Substitutions in a minibinder against an S1 motif domain-containing protein

The target is an S1 motif domain-containing protein from unclassified Bacteroidota.

Target sequence: MEIEEGSEYFFTVEKIINLAGTEYFVLLAEFDKKYLIPSINYIEYKIKTGDKIKCKVDKINCNGKVFLEPDCPIYSVGDNDVFTLQEKEERITHKTYNECMVIKAVSNKTNRGIVLITEKLQQCLQGEKWLCEIQKIKKGEMYLKPISKV

Starting binder sequence: NEEEVILSLKELEEEVKGGESIEIVLQKFVQIIIDVDSDEEIERILRLFLSLMSKPLGISPQDVLSEFVDFPDD

Here is the predicted structure of the unmutated complex.
Amino acid sequence: MEIEEGSEYFFTVEKIINLAGTEYFVLLAEFDKKYLIPSINYIEYKIKTGDKIKCKVDKINCNGKVFLEPDCPIYSVGDNDVFTLQEKEERITHKTYNECMVIKAVSNKTNRGIVLITEKLQQCLQGEKWLCEIQKIKKGEMYLKPISKV
Amino acid sequence: NEEEVILSLKELEEEVKGGESIEIVLQKFVQIIIDVDSDEEIERILRLFLSLMSKPLGISPQDVLSEFVDFPDD
């Protein structure tokens, strides 16, 4: 297998299939291998059959499963924009089963912003607007670093 | 080729019964359906696969499929 973690490759969206009510993209690599990714995470990307998209190989696990992250057409890591804070949400990490709190956030371009709660942000209120930097994009979610209240 | 698909699915069932990782079996299942052109045939193959897996494993169809899209945490 020639595919590498951290590398980017181009894929053609060959078709869209429905498996038990969940929609998946079938991605055809230039090296003639095919992969599935769930389409629900990427509704805002407006990906359609026939598109050629760049995906990063986020991980190849010990069983050889390849995890792909499509390049985001909305933001790049390092971009700044204003986000309006929404409700808080508990998330449980799979690695340690620790609870963590996140704040959902929206901008003019996406409804899928996420702010991890830190000491600085414990005083943040729903409805506040913050200038944020995109720190990472995972599963179609924009992970945000708040810079300053607007 | 329906007969080849059915034989392949039964091989996957035997692999699970023999203790193979469900994630590995699901990766193999994906390779069976990924080249099928008909949505109706995909649905039929999926239903057969889930029937074979659910009964011997006692796992709901949704639980079996959740392994396809699991992203690792940082």

Nothing is measured in the laboratory: all structures are predicted, and each effect is judged from the computed interface.

1. The first mutant changes Ile24 to Gln and Gln27 to Leu in binder helix 2. Ile24 rests against target Asn63, while Gln27 hydrogen-bonds to the target backbone at Asn63 and Lys65. In predicted binding, the pair is neither a gain nor a loss, so the starting design remains the parent sequence. Gln24 still meets Asn63, and Leu27 retains packing against Lys65 without the hydrogen bonds, suggesting that they are dispensable.

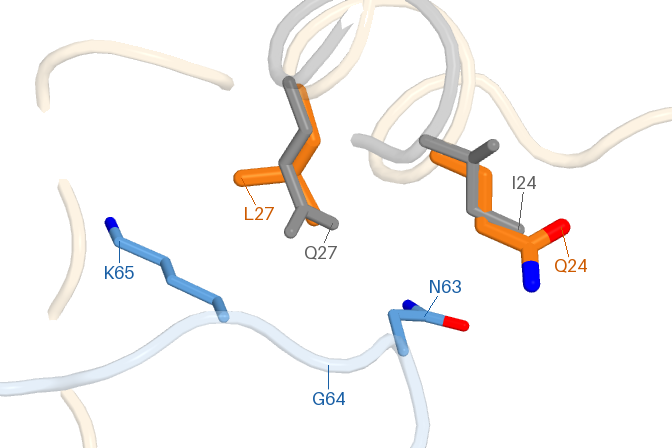
Ile24 to Gln and Gln27 to Leu, with old side chains gray, new ones orange, and target Asn63, Gly64 and Lys65 blue. Dashes in these pictures mark polar contacts in a single prediction; the text follows the consensus of the predictions, so the two can differ.

2. Gln27 to Ser is combined with Phe71 to Tyr in helix 4. Gln27 bonds to the target backbone, and the Phe71 backbone to target Lys139. In silico, this looks like a large downgrade. The binder cannot be placed reliably, and neither substitution can be blamed individually.

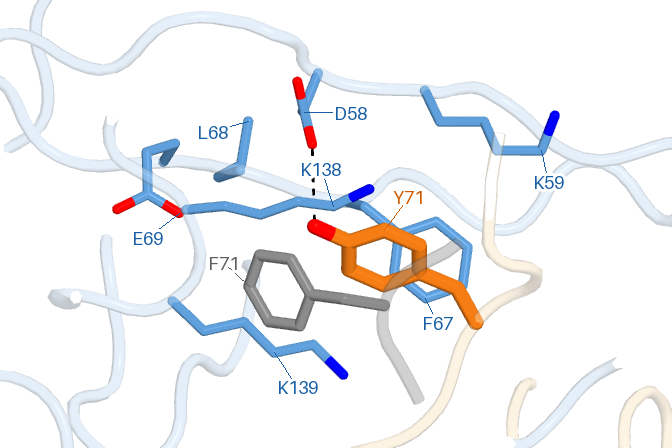
Phe71 to Tyr, with target residues including Lys59, Phe67 and Lys139.

3. Leu46 to Ala shortens a helix 3 side chain lying against target Leu19 and Ala20. Following this substitution, predicted binding is greatly reduced. No dependable binding mode emerges, probably because a methyl group cannot cover this hydrophobic patch.

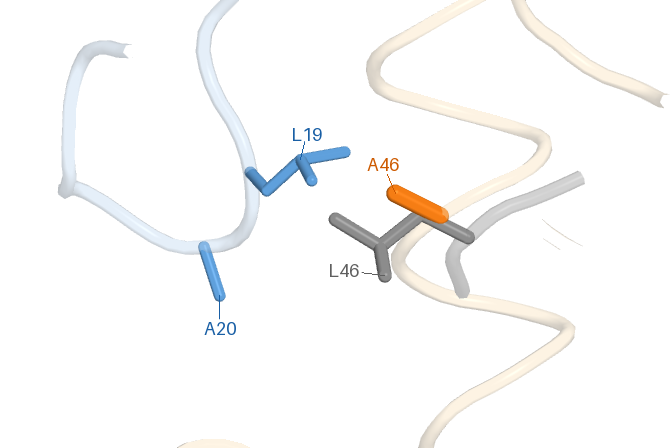
Leu46 to Ala beside target Leu19 and Ala20.

4. Gln27 to Leu is made alone, replacing the amide that bonds to target Asn63 and Lys65. There is reason to expect stronger binding, and this mutant becomes the parent sequence. Leu27 lies against Lys65, where it may suit the aliphatic stem of the lysine. By comparison, Gln24 appears to cancel this benefit in mutant 1.

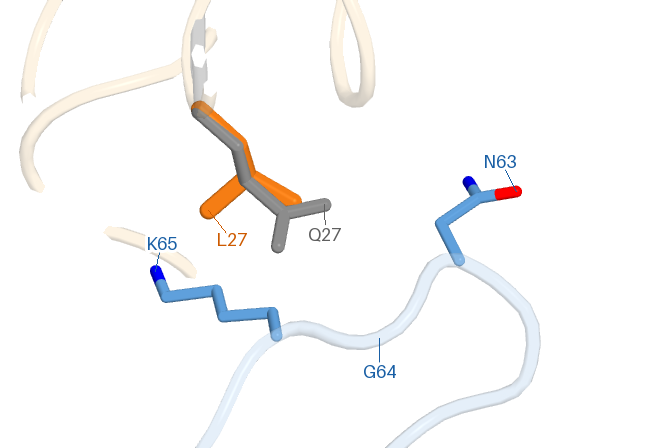
Gln27 to Leu beside target Asn63, Gly64 and Lys65.

5. Ile34 to Ala alters a helix 2 residue nestled among target Val26, Lys34, Tyr35 and Leu36. Where this substitution is made, predicted affinity falls sharply. The bound arrangement becomes uncertain; alanine is probably too small to fill this site on the target's strands.

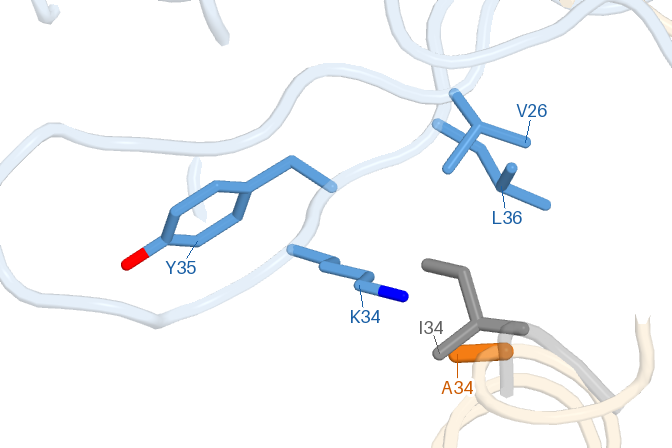
Ile34 to Ala, overlaid on the parent pose, with target Val26, Lys34, Tyr35 and Leu36.

6. Asp73 to Asn removes a helix 4 charge that only grazes target Lys59, Lys138 and Lys139. For modelled binding, this is neither an advance nor a setback, and it is not retained. Asn73 remains peripheral, which may explain the tolerance. New contacts from binder Phe68 to target Lys65 and binder Phe71 to target Phe67 bring no evident benefit.

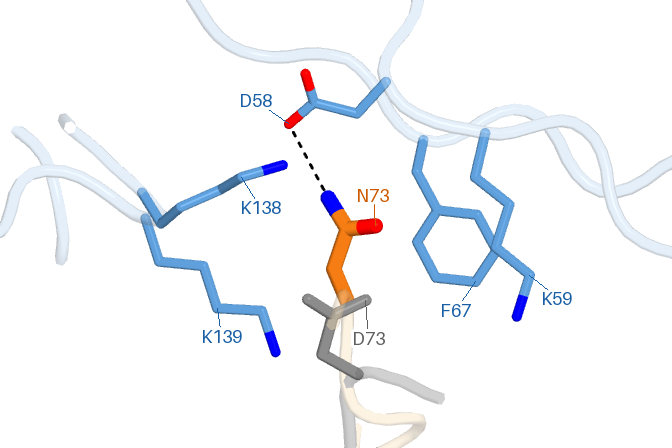
Asp73 to Asn, with target residues including Lys59, Lys138 and Lys139.

7. Ile34 to Tyr introduces an aromatic ring where isoleucine meets target Val26 and Lys34 through Leu36. Computationally, it looks like a severe downgrade. No trustworthy complex is obtained, possibly because the rigid ring is too bulky for the site.

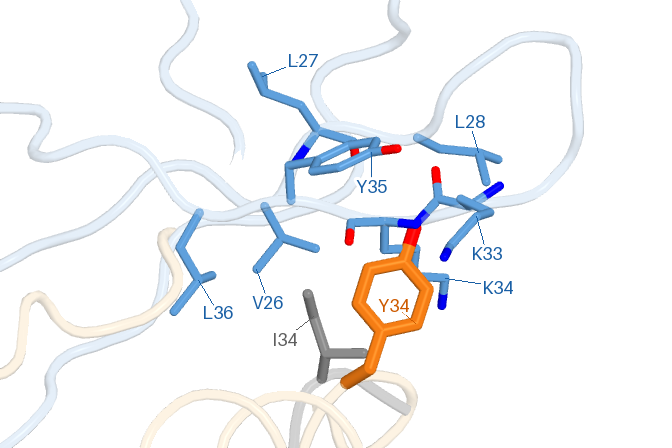
Ile34 to Tyr, overlaid on the parent pose, with target residues including Val26, Tyr35 and Leu36.

8. Phe71 to Ser removes a helix 4 ring that now leans on target Lys65. After this substitution, predicted binding is essentially unaltered, and the parent sequence stands. Ser71 hydrogen-bonds to Lys65, perhaps compensating for the lost packing.

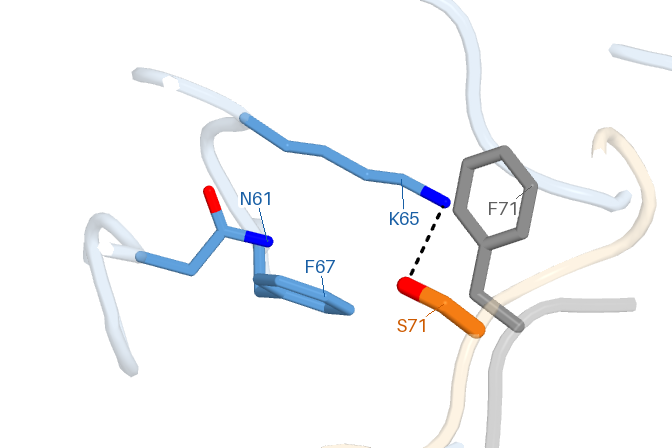
Phe71 to Ser beside target Asn61, Lys65 and Phe67.

9. Ile34 to Met puts an unbranched side chain at the position contacting target Val26 and Lys34 through Leu36. Binding is expected to be weaker. Met34 keeps all these partners, and its backbone hydrogen-bonds to target Lys15 and Lys34, so the contacts do not explain the decline. Ordering the more flexible methionine may carry a cost.

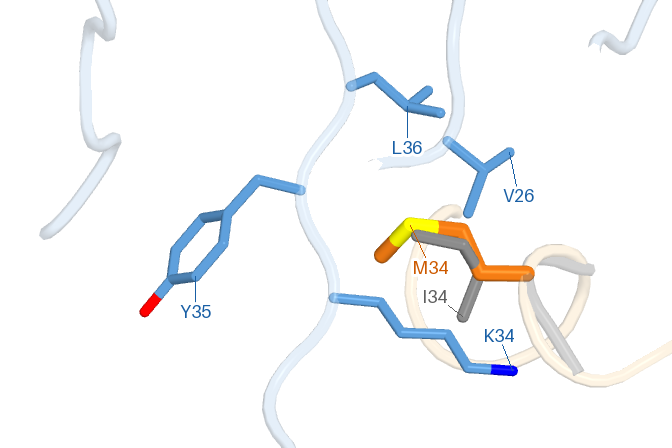
Ile34 to Met among target Val26, Lys34, Tyr35 and Leu36.

10. Ile34 to Lys brings a positive charge to the same cluster of target residues. With this substitution, computed affinity drops steeply. The binder has no well-defined placement, plausibly because lysine is unfavorable beside the target's nonpolar Val26 and Leu36 and like-charged Lys34.

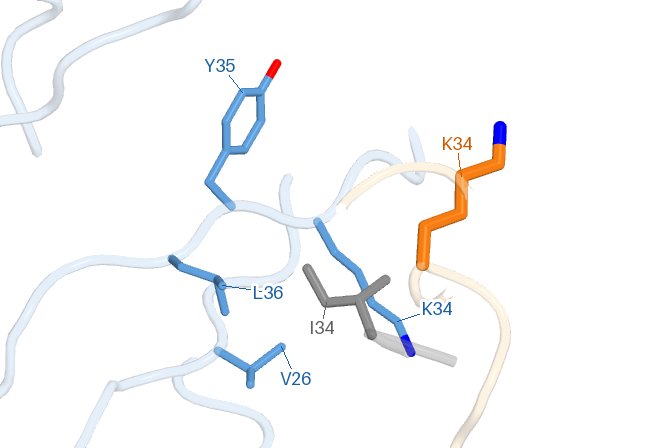
Ile34 to Lys with target Val26, Lys34, Tyr35 and Leu36.

11. Pro72 to Ala and Asp74 to Gln alter the end of helix 4 and the tail beyond it. Pro72 brushes target Lys139, and Asp74 forms a salt bridge with target Lys59. In predicted binding, the pair is a large improvement, and both are carried forward. The binder shifts, setting Ala72 against target Tyr24 and Gln74 against target Phe67. Hydrogen bonds form from binder Asp73 to Tyr24 and from the binder's Phe71 backbone to target Lys65. Removing proline may free the chain to reach these aromatic residues, but the two contributions are not separated.

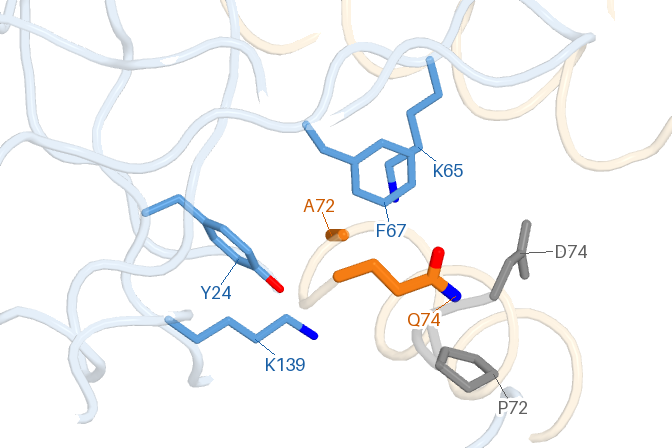
Pro72 to Ala and Asp74 to Gln, with the old binder overlaid on the new pose, beside target Tyr24, Lys65, Phe67 and Lys139.

12. Leu27 to Ile moves the branch point of a helix 2 side chain touching target Asn63 and Lys65. In silico, the exchange looks neutral, and leucine stays. Ile27 meets the same residues, suggesting that nonpolar bulk matters more here than exact shape.

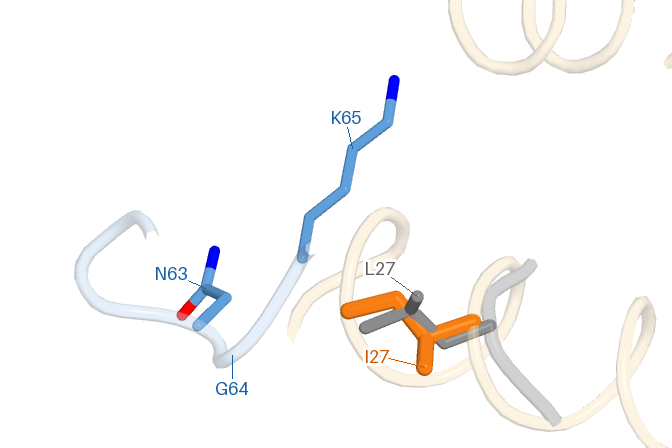
Leu27 to Ile beside target Asn63, Gly64 and Lys65.

13. Phe71 to Leu changes a residue that engages target Lys65 through packing and a backbone hydrogen bond. Following this substitution, modelled binding is much reduced. Leu71 still touches Lys65 but loses that bond, and binder Asp73 loses its bond to target Tyr24. New contacts from binder Leu46 and Gln74 to target Leu19 and Asn61, respectively, do not compensate. Since serine is tolerated in mutant 8, the ring may matter chiefly in the shifted pose.

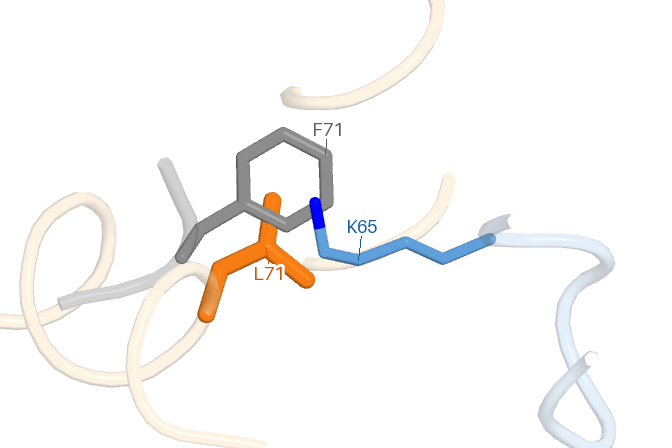
Phe71 to Leu beside target Lys65.

14. Glu23 to Arg and Ile24 to Leu change helix 2 neighbors that both contact target Asn63, with Glu23 hydrogen-bonding to it and to target Asn61. There is reason to expect far weaker binding. No reliable complex results. Arginine cannot replace glutamate as a hydrogen-bond acceptor, which is a plausible cause, although Leu24 may contribute.

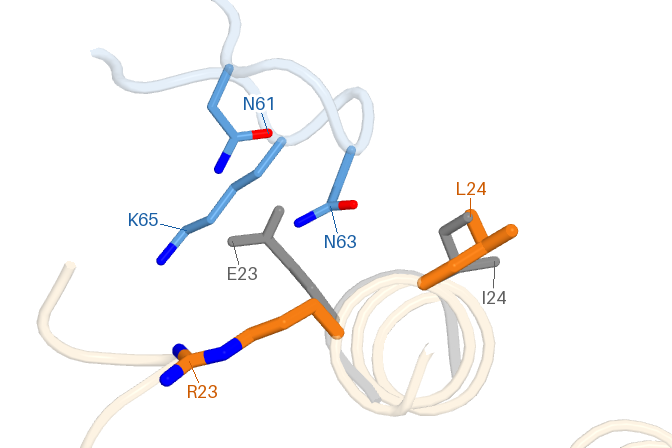
Glu23 to Arg and Ile24 to Leu with target Asn61, Asn63 and Lys65.

15. This mutant combines Ser21 to Asn, Ile33 to Val and Asp73 to Asn. Loop residue Ser21 skims target Asn63, Ile33 in helix 2 contacts target Leu19, and Asp73 bonds to target Tyr24. Where these substitutions are made, predicted affinity climbs, and all three are kept. Asn21 stays marginal, Val33 only grazes target Ile17 and Leu19, and Asn73 preserves the bond. Binder Asp39 now hydrogen-bonds to target Asn18, and binder Leu46 packs against Leu19. The smaller valine may let helix 3 settle closer, but no substitution can be credited alone.

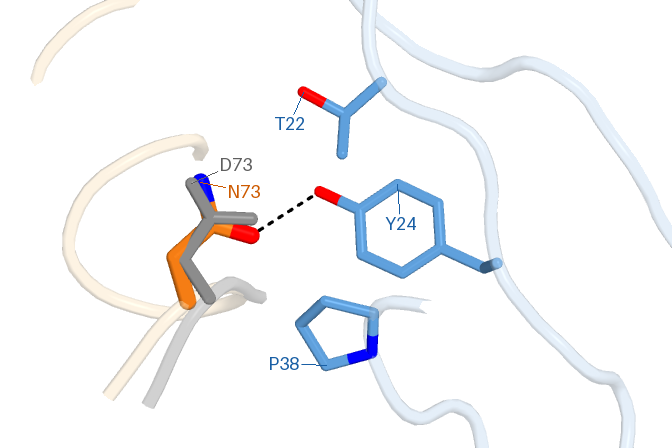
Asp73 to Asn beside target Thr22, Tyr24 and Pro38.

16. Glu23 to Ala, Ile34 to Lys and Val69 to Ile are made together. Glu23 bonds to target Asn61 and Asn63, Ile34 occupies the site around target Val26, and Val69 in helix 4 scarcely reaches target Ala20. In predicted binding, this is a large step backward from the parent sequence. The binder's position is unresolved. Given mutant 10, the new lysine could suffice to explain the loss.

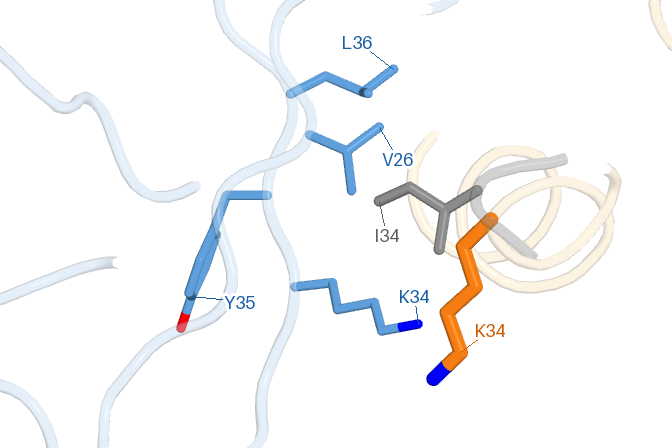
Ile34 to Lys, overlaid on the parent pose, with target Val26, Lys34, Tyr35 and Leu36.

The best design is mutant 15, which has a confidently modelled interface and is predicted to bind far better than the starting binder. Its substituted residues are Asn21, Leu27, Val33, Ala72, Asn73 and Gln74.

Final binder sequence: NEEEVILSLKELEEEVKGGENIEIVLLKFVQIVIDVDSDEEIERILRLFLSLMSKPLGISPQDVLSEFVDFANQ

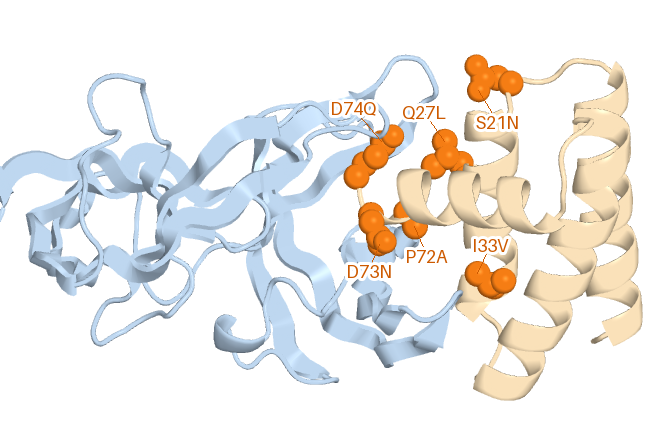
The final complex, with the target pale blue, the binder pale orange, and side chains that differ from the start as orange spheres.

The predictions favor a binder anchored by branched hydrophobic side chains: Ile34 against target Val26 and Lys34 through Leu36, Leu46 against target Leu19 and Ala20, and leucine or isoleucine at position 27 along target Lys65. Around these, the favored design places hydrogen-bond acceptors opposite asparagines, with Glu23 facing target Asn61 and Asn63 and Asp39 facing target Asn18, although neither is tested alone. At the C-terminus, the predictions favor Phe71 on target Lys65, Ala72 together with Gln74 against target Tyr24 and Phe67, and aspartate or asparagine at position 73 to bond with Tyr24. They argue against small, aromatic, flexible or positively charged replacements for Ile34, alanine at position 46, and leucine at position 71 in the shifted pose. They also disfavor pairing Ser27 with Tyr71, or Arg23 with Leu24.